# Nanobody mutations at the surface of an archaeal acylphosphatase

The target is an acylphosphatase from Archaea.

Target sequence: MQIRAIAIVHGKVQGVGFRAATRALALDLGVKGYVENLSDGTVRVVAEAEEDIMENFLKCIEARELFGKNIVSKMDVTRENATGEFNDFSILR

Starting nanobody, numbered sequentially along its chain: QVQLVESGGGLVQPGGSLRLSCAASRSISSFVIMGWYRQAPGKERESVASHIGRSYIFYADSVKGRFTISRDNAKNTVYLQMNSLKPEDTAVYYCTTFDLRSGAFSWGQGTQVTVSS

Co-folded model of the target and the binder:
Amino acid sequence: MQIRAIAIVHGKVQGVGFRAATRALALDLGVKGYVENLSDGTVRVVAEAEEDIMENFLKCIEARELFGKNIVSKMDVTRENATGEFNDFSILR
Amino acid sequence: QVQLVESGGGLVQPGGSLRLSCAASRSISSFVIMGWYRQAPGKERESVASHIGRSYIFYADSVKGRFTISRDNAKNTVYLQMNSLKPEDTAVYYCTTFDLRSGAFSWGQGTQVTVSS
Repeated sequence: MQIRAIAIVHGKVQGVGFRAATRALALDLGVKGYVENLSDGTVRVVAEAEEDIMENFLKCIEARELFGKNIVSKMDVTRENATGEFNDFSILR
Repeated sequence: QVQLVESGGGLVQPGGSLRLSCAASRSISSFVIMGWYRQAPGKERESVASHIGRSYIFYADSVKGRFTISRDNAKNTVYLQMNSLKPEDTAVYYCTTFDLRSGAFSWGQGTQVTVSS
């Protein structure tokens, strides 16, 4: 079952390679959507995938071990039905 | 579930080289994150180099240009080539992977690298 997750990622997550790593994980897992920096210093991730793939994806991007330090302090996630509108995983600005 | 075994550590003089290996008990072709971490006495564990997905490689600033991460899926092994070693590289080196089956990171037991004149 395809779901959509909208994650607001808090922490020292801008300017550290987080968006590039998120896209690399998404492409490898088959997750569609986008990632973008927000003006308040957070990062928004909008993702669509099968539910089990989504849960692994979210665990990977939140993992304190991704860069070996605590760059993500919290992640606020809303889940909803997928629309199927994405064909790729993009970095937006 | 997945077992990771590091090898290749040892004592080396400054400027020397070592190649670390991390052998996995299961195929690594499905692992989306494979990385090398290190912990020196009295310090927190830190990332050294990571393969993130198929296309992204992260290196800590302190090792860029000196260390190279690679993997051989046929041998289920991840490598860390360490060149131009410095005393501050002295640490226990661990490999880790995100295991999609368990939804968690698995860690090896570590291998000691000592850089001393």

Nothing here is measured in the laboratory: all structures and all effects on binding are predictions.

## Step 1: Arg54Gly

With Arg54Gly in the nanobody's CDR2, computed binding stays about the same. The arginine forms a salt bridge with the target's Asp28, whereas glycine only grazes Asp28 and Ala24. The ion pair therefore seems to contribute little, as often happens where water competes for the charges. The starting design remains the running best.

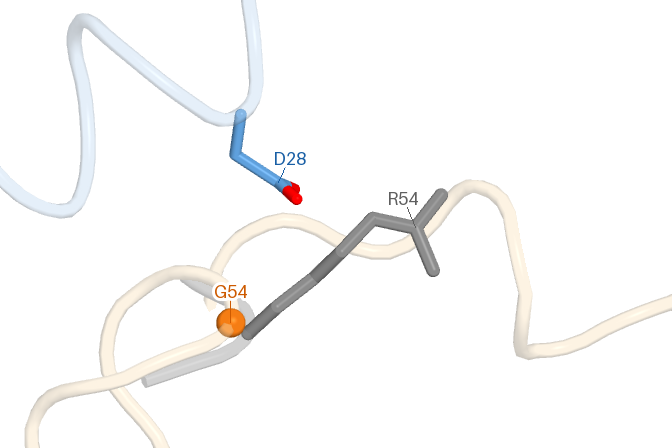
Arg54Gly beside the target's Asp28, with the old side chain in gray, the new in orange and target residues in blue. Here and below, any dashes link polar atoms that lie close in one sampled model; a bond that most other predictions lack is treated as absent in the text.

## Step 2: Val32Pro

The CDR1 mutation Val32Pro ranks better and becomes the running best. Valine rests against the target's Leu25 and Leu29; proline keeps only Leu29, and the salt bridge from the binder's Arg54 to Asp28 also disappears. These losses do not explain the gain. One possibility is that proline, whose ring restricts the backbone, holds the loop in a suitable shape.

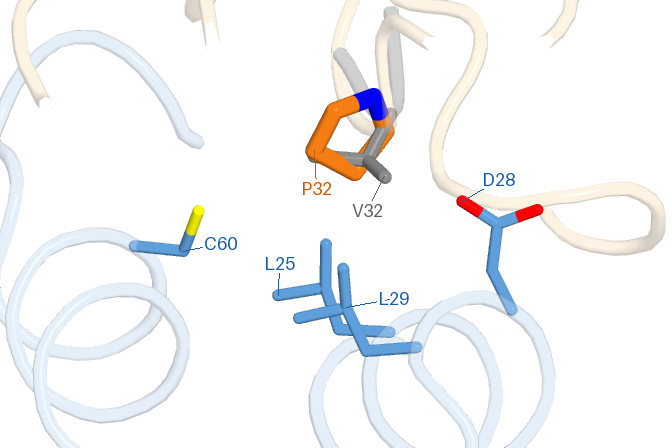
Val32Pro with the target's Leu25, Asp28, Leu29 and Cys60.

## Step 3: Ile52Trp and Leu100His

Ile52Trp in CDR2 and Leu100His in CDR3 together weaken the modelled interaction, and neither is kept. Tryptophan retains the isoleucine's contacts with the target's Ala21, Leu25 and Leu66 and adds Phe67. Histidine, however, hardly reaches the target's Asn56, where leucine lies against both Leu29 and Asn56 and makes a backbone hydrogen bond to the latter.

A new salt bridge between the binder's Glu44 and the target's Lys69 does not rescue the pair. Crowding at position 52 or the loss of a nonpolar anchor at 100 could be responsible.

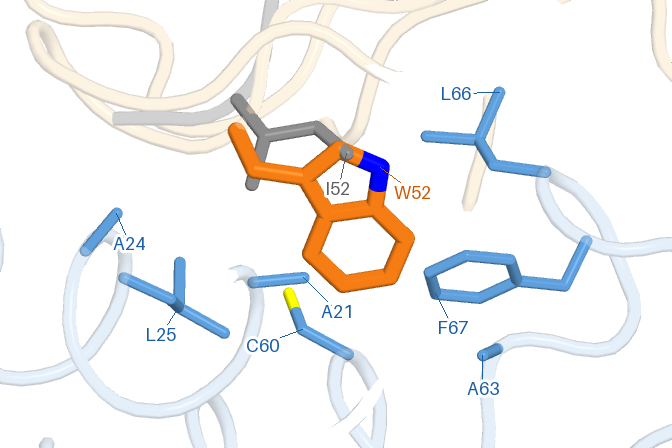
Ile52Trp among the target's Ala21, Ala24, Leu25, Leu66 and Phe67.

## Step 4: Phe105Arg

Computed binding goes down sharply with Phe105Arg in CDR3, so the running best stands. The phenylalanine ring lies on the target's Ala63 and Glu65. Arginine stays against Glu65 and hydrogen-bonds to its backbone but gives up Ala63. Elsewhere, the binder's Ile52 leaves the target's Leu25, Phe98 leaves Asn56, and Gly103 loses a backbone hydrogen bond to Lys59. A flexible, charged chain appears to be a poor substitute for the ring, with effects that spread across the interface.

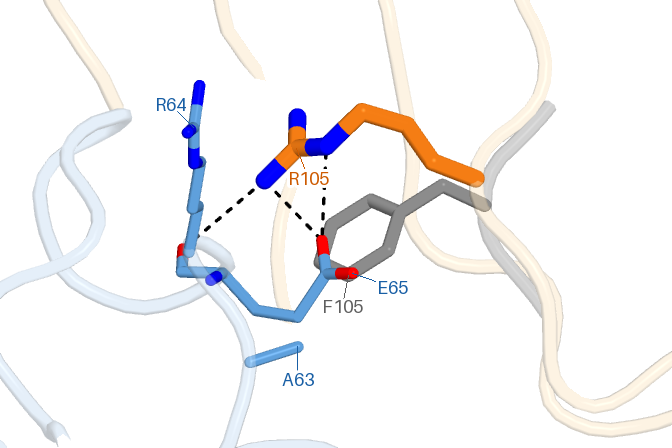
Phe105Arg next to the target's Ala63, Arg64 and Glu65.

## Step 5: Phe105Leu

Phe105Leu ranks worse than the running best and is set aside. Leucine touches the target's Glu65 and Leu66 but misses the phenylalanine's partner Ala63. The binder's Ser50 gains a hydrogen bond to the Leu66 backbone, while its Ile52 loses Leu66 and its Phe98 again parts from the target's Asn56. Nonpolar character alone seems insufficient here, and the flat shape of the ring probably matters too.

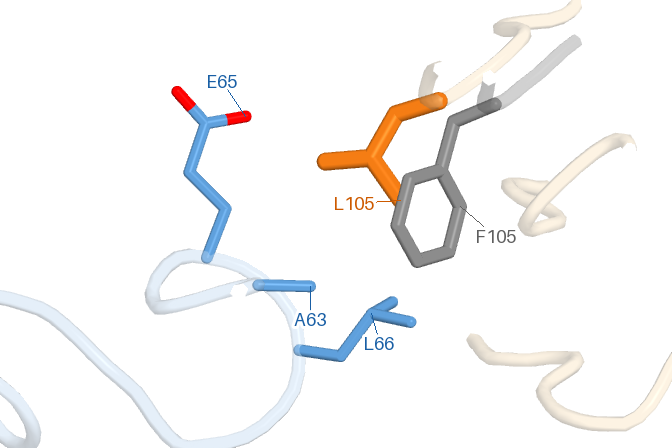
Phe105Leu with the target's Ala63, Glu65 and Leu66.

## Step 6: Ile33Val and Ser50Met

Combining Ile33Val in CDR1 with Ser50Met in CDR2 makes the design more likely to bind, by the model, and both mutations enter the running best. Isoleucine reaches the target's Leu25, Cys60 and Leu66, whereas the shorter valine keeps only Leu66. Methionine, like serine before it, only brushes the target's Glu65 and Leu66, and the binder's Gly103 loses its backbone hydrogen bond to Lys59.

The contacts offer no clear reason for the improvement. Trimming one side chain while enlarging another may improve the nanobody's own packing, but neither mutation can be credited separately.

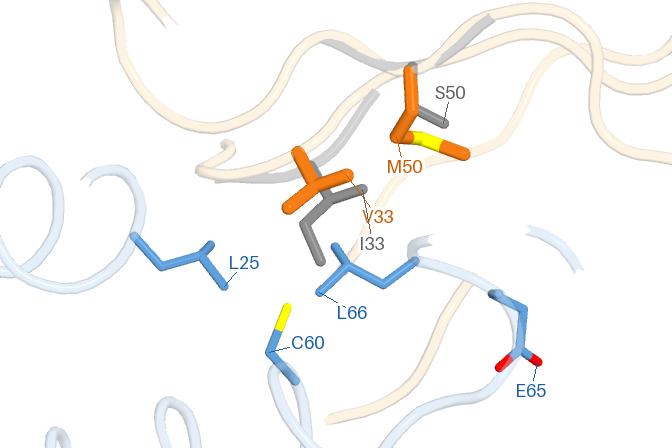
Ile33Val and Ser50Met facing the target's Leu25, Cys60, Glu65 and Leu66.

## Step 7: Ile52Phe

The modelled interaction gets weaker with Ile52Phe, and isoleucine stays. Like tryptophan earlier, phenylalanine adds the target's Phe67 to the existing contacts with Ala21, Leu25 and Leu66. In CDR3, the binder's Gly103 regains its hydrogen bond to Lys59, but Leu100 loses its own to the target's Asn56. This hydrophobic patch may already be well filled by isoleucine, so that an aromatic ring fits only by displacing other parts of the binder.

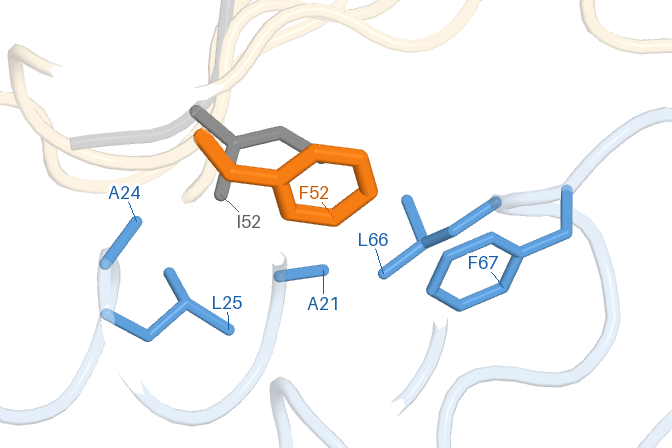
Ile52Phe among the target's Ala21, Ala24, Leu25, Leu66 and Phe67.

## Step 8: Gly53Ser

Gly53Ser in CDR2 lowers computed binding and is not carried forward. Glycine sits just within reach of the target's Ala24 and Asp28. Serine presses against both and hydrogen-bonds to the Ala24 backbone, yet the added contact brings no predicted benefit. The loop may need glycine's backbone freedom, or there may be too little room for a side chain against this helix.

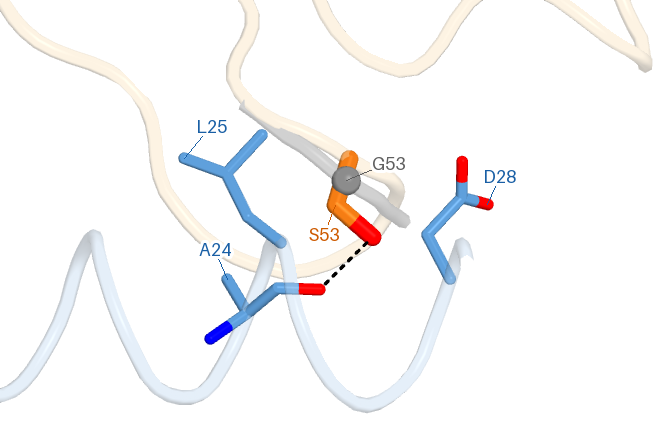
Gly53Ser beside the target's Ala24, Leu25 and Asp28.

## Step 9: Gly53Arg

The design carrying Gly53Arg ranks far worse, leaving the running best unchanged. Where glycine makes only glancing contact, arginine lies against the target's Asp28 and forms a salt bridge with it. The binder's Ile52 picks up Ala24, while its Phe58 comes away from the target's Phe67, which suggests that CDR2 shifts. Together with the serine result, this points to a position that tolerates side chains poorly, even those with a polar partner available.

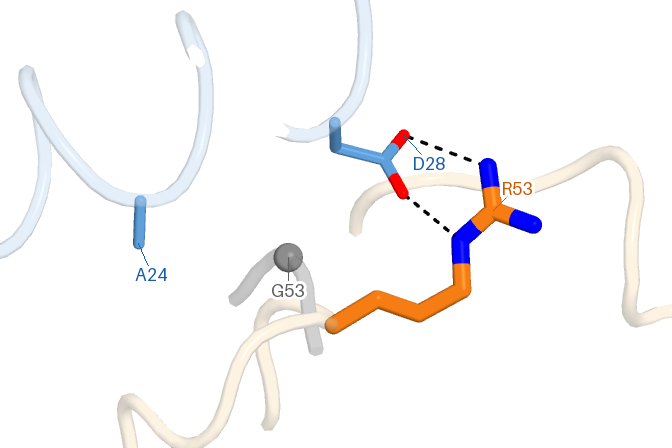
Gly53Arg with the target's Ala24 and Asp28.

## Step 10: Ile52Thr and Tyr56Arg

With Ile52Thr and Tyr56Arg, both in CDR2, the nanobody is much less likely to bind, by the model, and the pair is discarded. In the running best, Ile52 covers the target's Ala21, Leu25 and Leu66, and Tyr56 covers Ala20 and Ala21. The variant cannot be placed reliably on the target, so its contacts are unknown. Presenting a smaller polar residue and a charged one to this nonpolar surface is a plausible cause, though their shares cannot be separated.

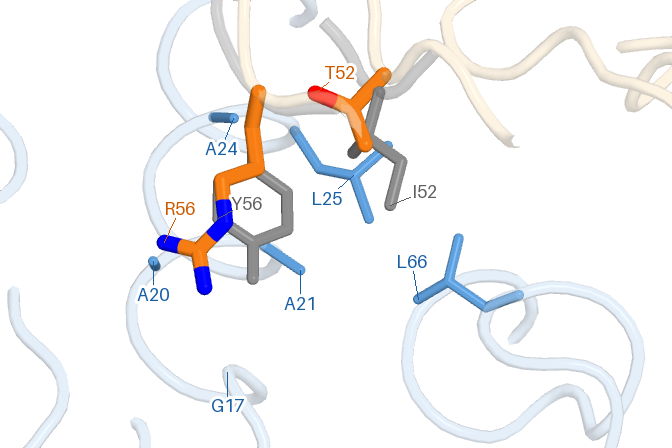
Tyr56Arg and Ile52Thr, laid onto the earlier design's pose, near the target's Ala20, Ala21, Leu25 and Leu66.

## Step 11: Tyr56Ile

Tyr56Ile leaves computed binding essentially unchanged, and the running best keeps its tyrosine. Isoleucine touches the target's Ala24 in place of Ala20 and Ala21, while the binder's Phe58 gains contact with Gly17 and Ala21. This alanine-rich helix face apparently accepts an aliphatic side chain about as well as an aromatic one, perhaps because the neighbouring ring covers part of the vacated surface.

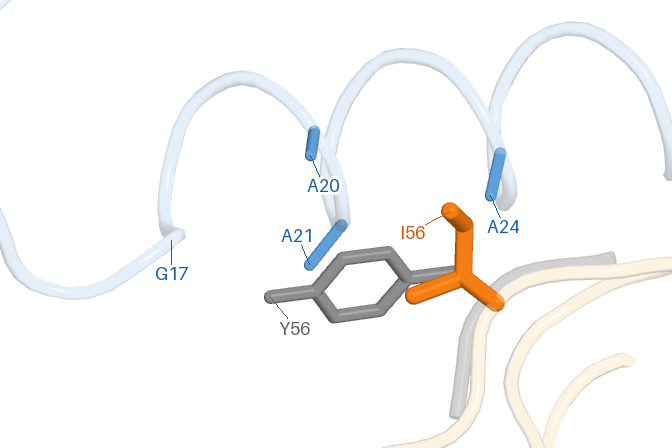
Tyr56Ile over the target's Gly17, Ala20, Ala21 and Ala24.

## Step 12: Phe58Tyr

After Phe58Tyr in CDR2, the design ranks about level with the running best and does not replace it. Either ring rests on the target's Phe67. The added hydroxyl finds no hydrogen-bonding partner on the target and seems to be tolerated without being useful.

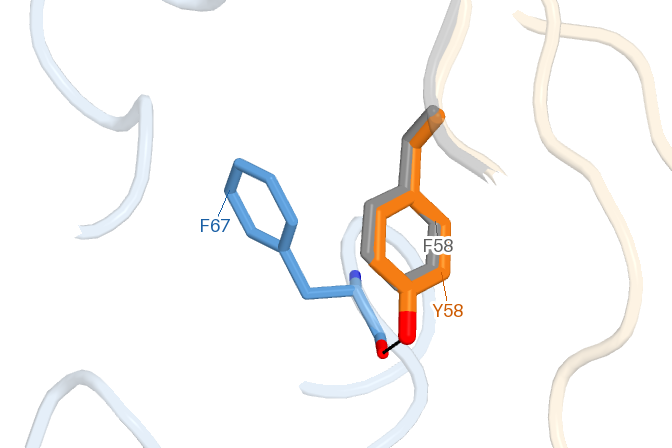
Phe58Tyr against the target's Phe67.

## Step 13: Phe105Lys

Phe105Lys makes the modelled interaction much weaker, so phenylalanine is retained. In the current running best, the ring touches the target's Cys60, Ala63 and Glu65. Lysine keeps only Glu65, with which it forms a salt bridge. The binder's framework residue Tyr37 loses a hydrogen bond to the Gly68 backbone, and Phe98 once more loses the target's Asn56. As with arginine, a positive charge beside the glutamate does not appear to repay the lost packing.

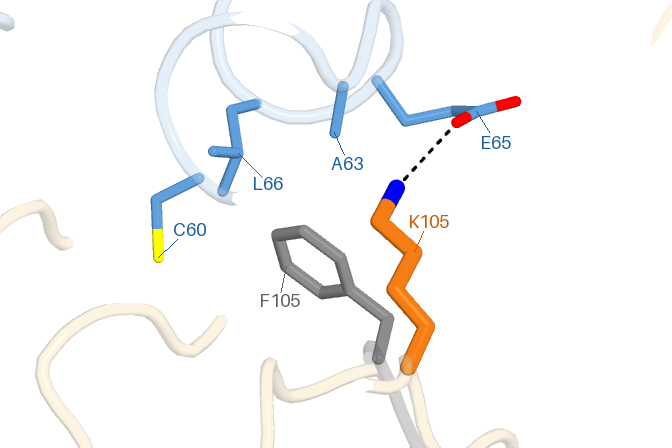
Phe105Lys with the target's Cys60, Ala63, Glu65 and Leu66.

## Step 14: Tyr56Leu and Phe58Asn

Computed binding goes up when Tyr56Leu is paired with Phe58Asn, and this variant becomes the running best. Leucine keeps the tyrosine's contacts with the target's Ala20 and Ala21 and extends to Ala24, while asparagine retains only a trace of the phenylalanine's contact with Phe67.

Leucine may suit the small methyl groups of this helix face, spanning a stretch that tyrosine and isoleucine each cover only in part. Neither mutation is tested alone, so the gain belongs to the pair, but a ring at position 58 is dispensable in this setting.

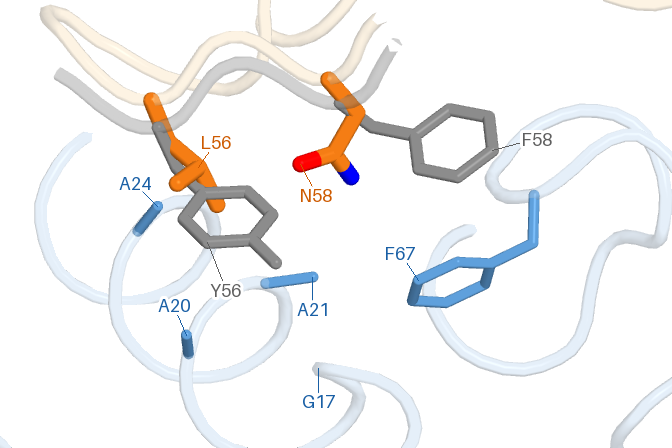
Tyr56Leu and Phe58Asn near the target's Gly17, Ala20, Ala21, Ala24 and Phe67.

## Step 15: Pro32Leu

Pro32Leu in CDR1 ranks worse, and proline stays in the running best. Proline touches only the target's Leu29, whereas leucine also reaches Leu25, Asp28 and Cys60. Both valine and leucine thus contact more of the target than proline and fare less well, which supports the idea that loop shape or compactness matters more here than coverage.

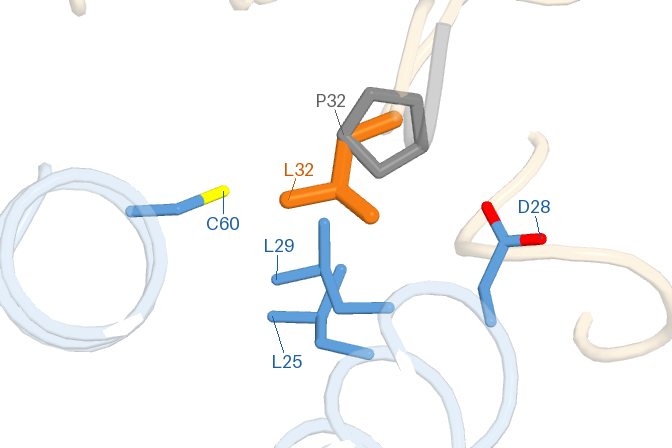
Pro32Leu with the target's Leu25, Asp28, Leu29 and Cys60.

## Step 16: Leu100Ser and Phe105His

The CDR3 pair Leu100Ser and Phe105His sends computed binding steeply down and is not adopted. The nanobody docks in a different pose. Serine touches the target's Cys60 instead of leucine's partners Leu29 and Asn56. Histidine leaves the ring's site at Ala63 and Glu65 for Ala24 and Asp28, hydrogen-bonding to the aspartate. Making both hydrophobic residues polar probably removes the anchoring that holds the original orientation, although the effect cannot be assigned to either alone.

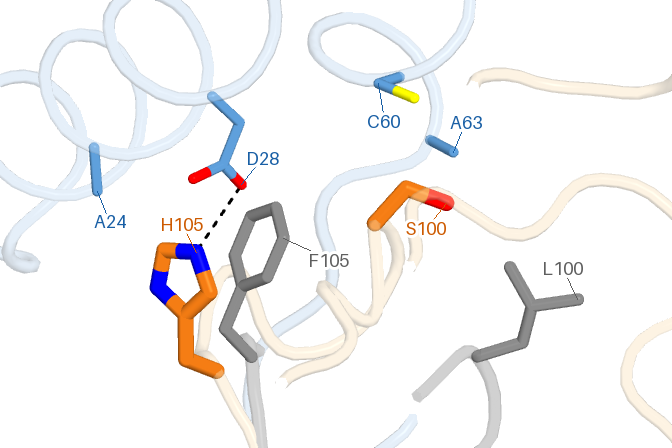
Phe105His and Leu100Ser, with the old binder laid onto the new pose, near the target's Ala24, Asp28, Cys60 and Ala63.

## The final design

The best design overall comes from step 14 and carries Val32Pro, Ile33Val, Ser50Met, Tyr56Leu and Phe58Asn. It ranks far better than the starting nanobody, and its interface is predicted with confidence.

Final sequence: QVQLVESGGGLVQPGGSLRLSCAASRSISSFPVMGWYRQAPGKERESVAMHIGRSLINYADSVKGRFTISRDNAKNTVYLQMNSLKPEDTAVYYCTTFDLRSGAFSWGQGTQVTVSS

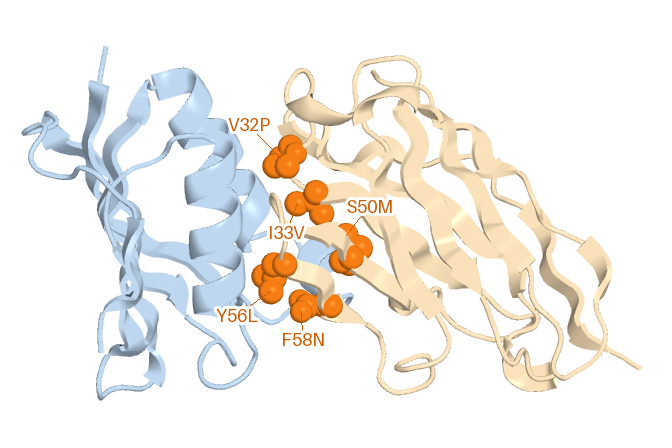
The whole final complex, with the target in pale blue, the binder in pale orange and the side chains that differ from the start as orange spheres.

## What this target wants from a binder

The predictions favor compact nonpolar side chains against the target's helices. In CDR2, Ile52 covers the target's Ala21, Leu25 and Leu66, Leu56 (introduced with Asn58) spans Ala20, Ala21 and Ala24, and position 53 does best as glycine. In CDR1, Pro32 meets Leu29, and Val33 (introduced with Met50) meets Leu66.

In CDR3, the predictions favor keeping phenylalanine at 105, over the target's Ala63 and Glu65. Leu100 rests on Leu29 and Asn56, with a backbone hydrogen bond to the latter, and is replaced only in pairs that rank worse. Phe98 lies on Asn56, Lys59 and Cys60. From the framework, Tyr37 hydrogen-bonds to the backbone of Glu65 and Gly68, and Trp107 lies against Glu65. These last three binder residues are never varied, so their importance is inferred from the structure alone.

The predictions argue against aromatic bulk at 52, side chains at 53, and polar or charged replacements for the hydrophobic anchors. Salt bridges to the target's Asp28 or Glu65 bring no predicted advantage in these designs, and touching more of the target is no guarantee of a better fit.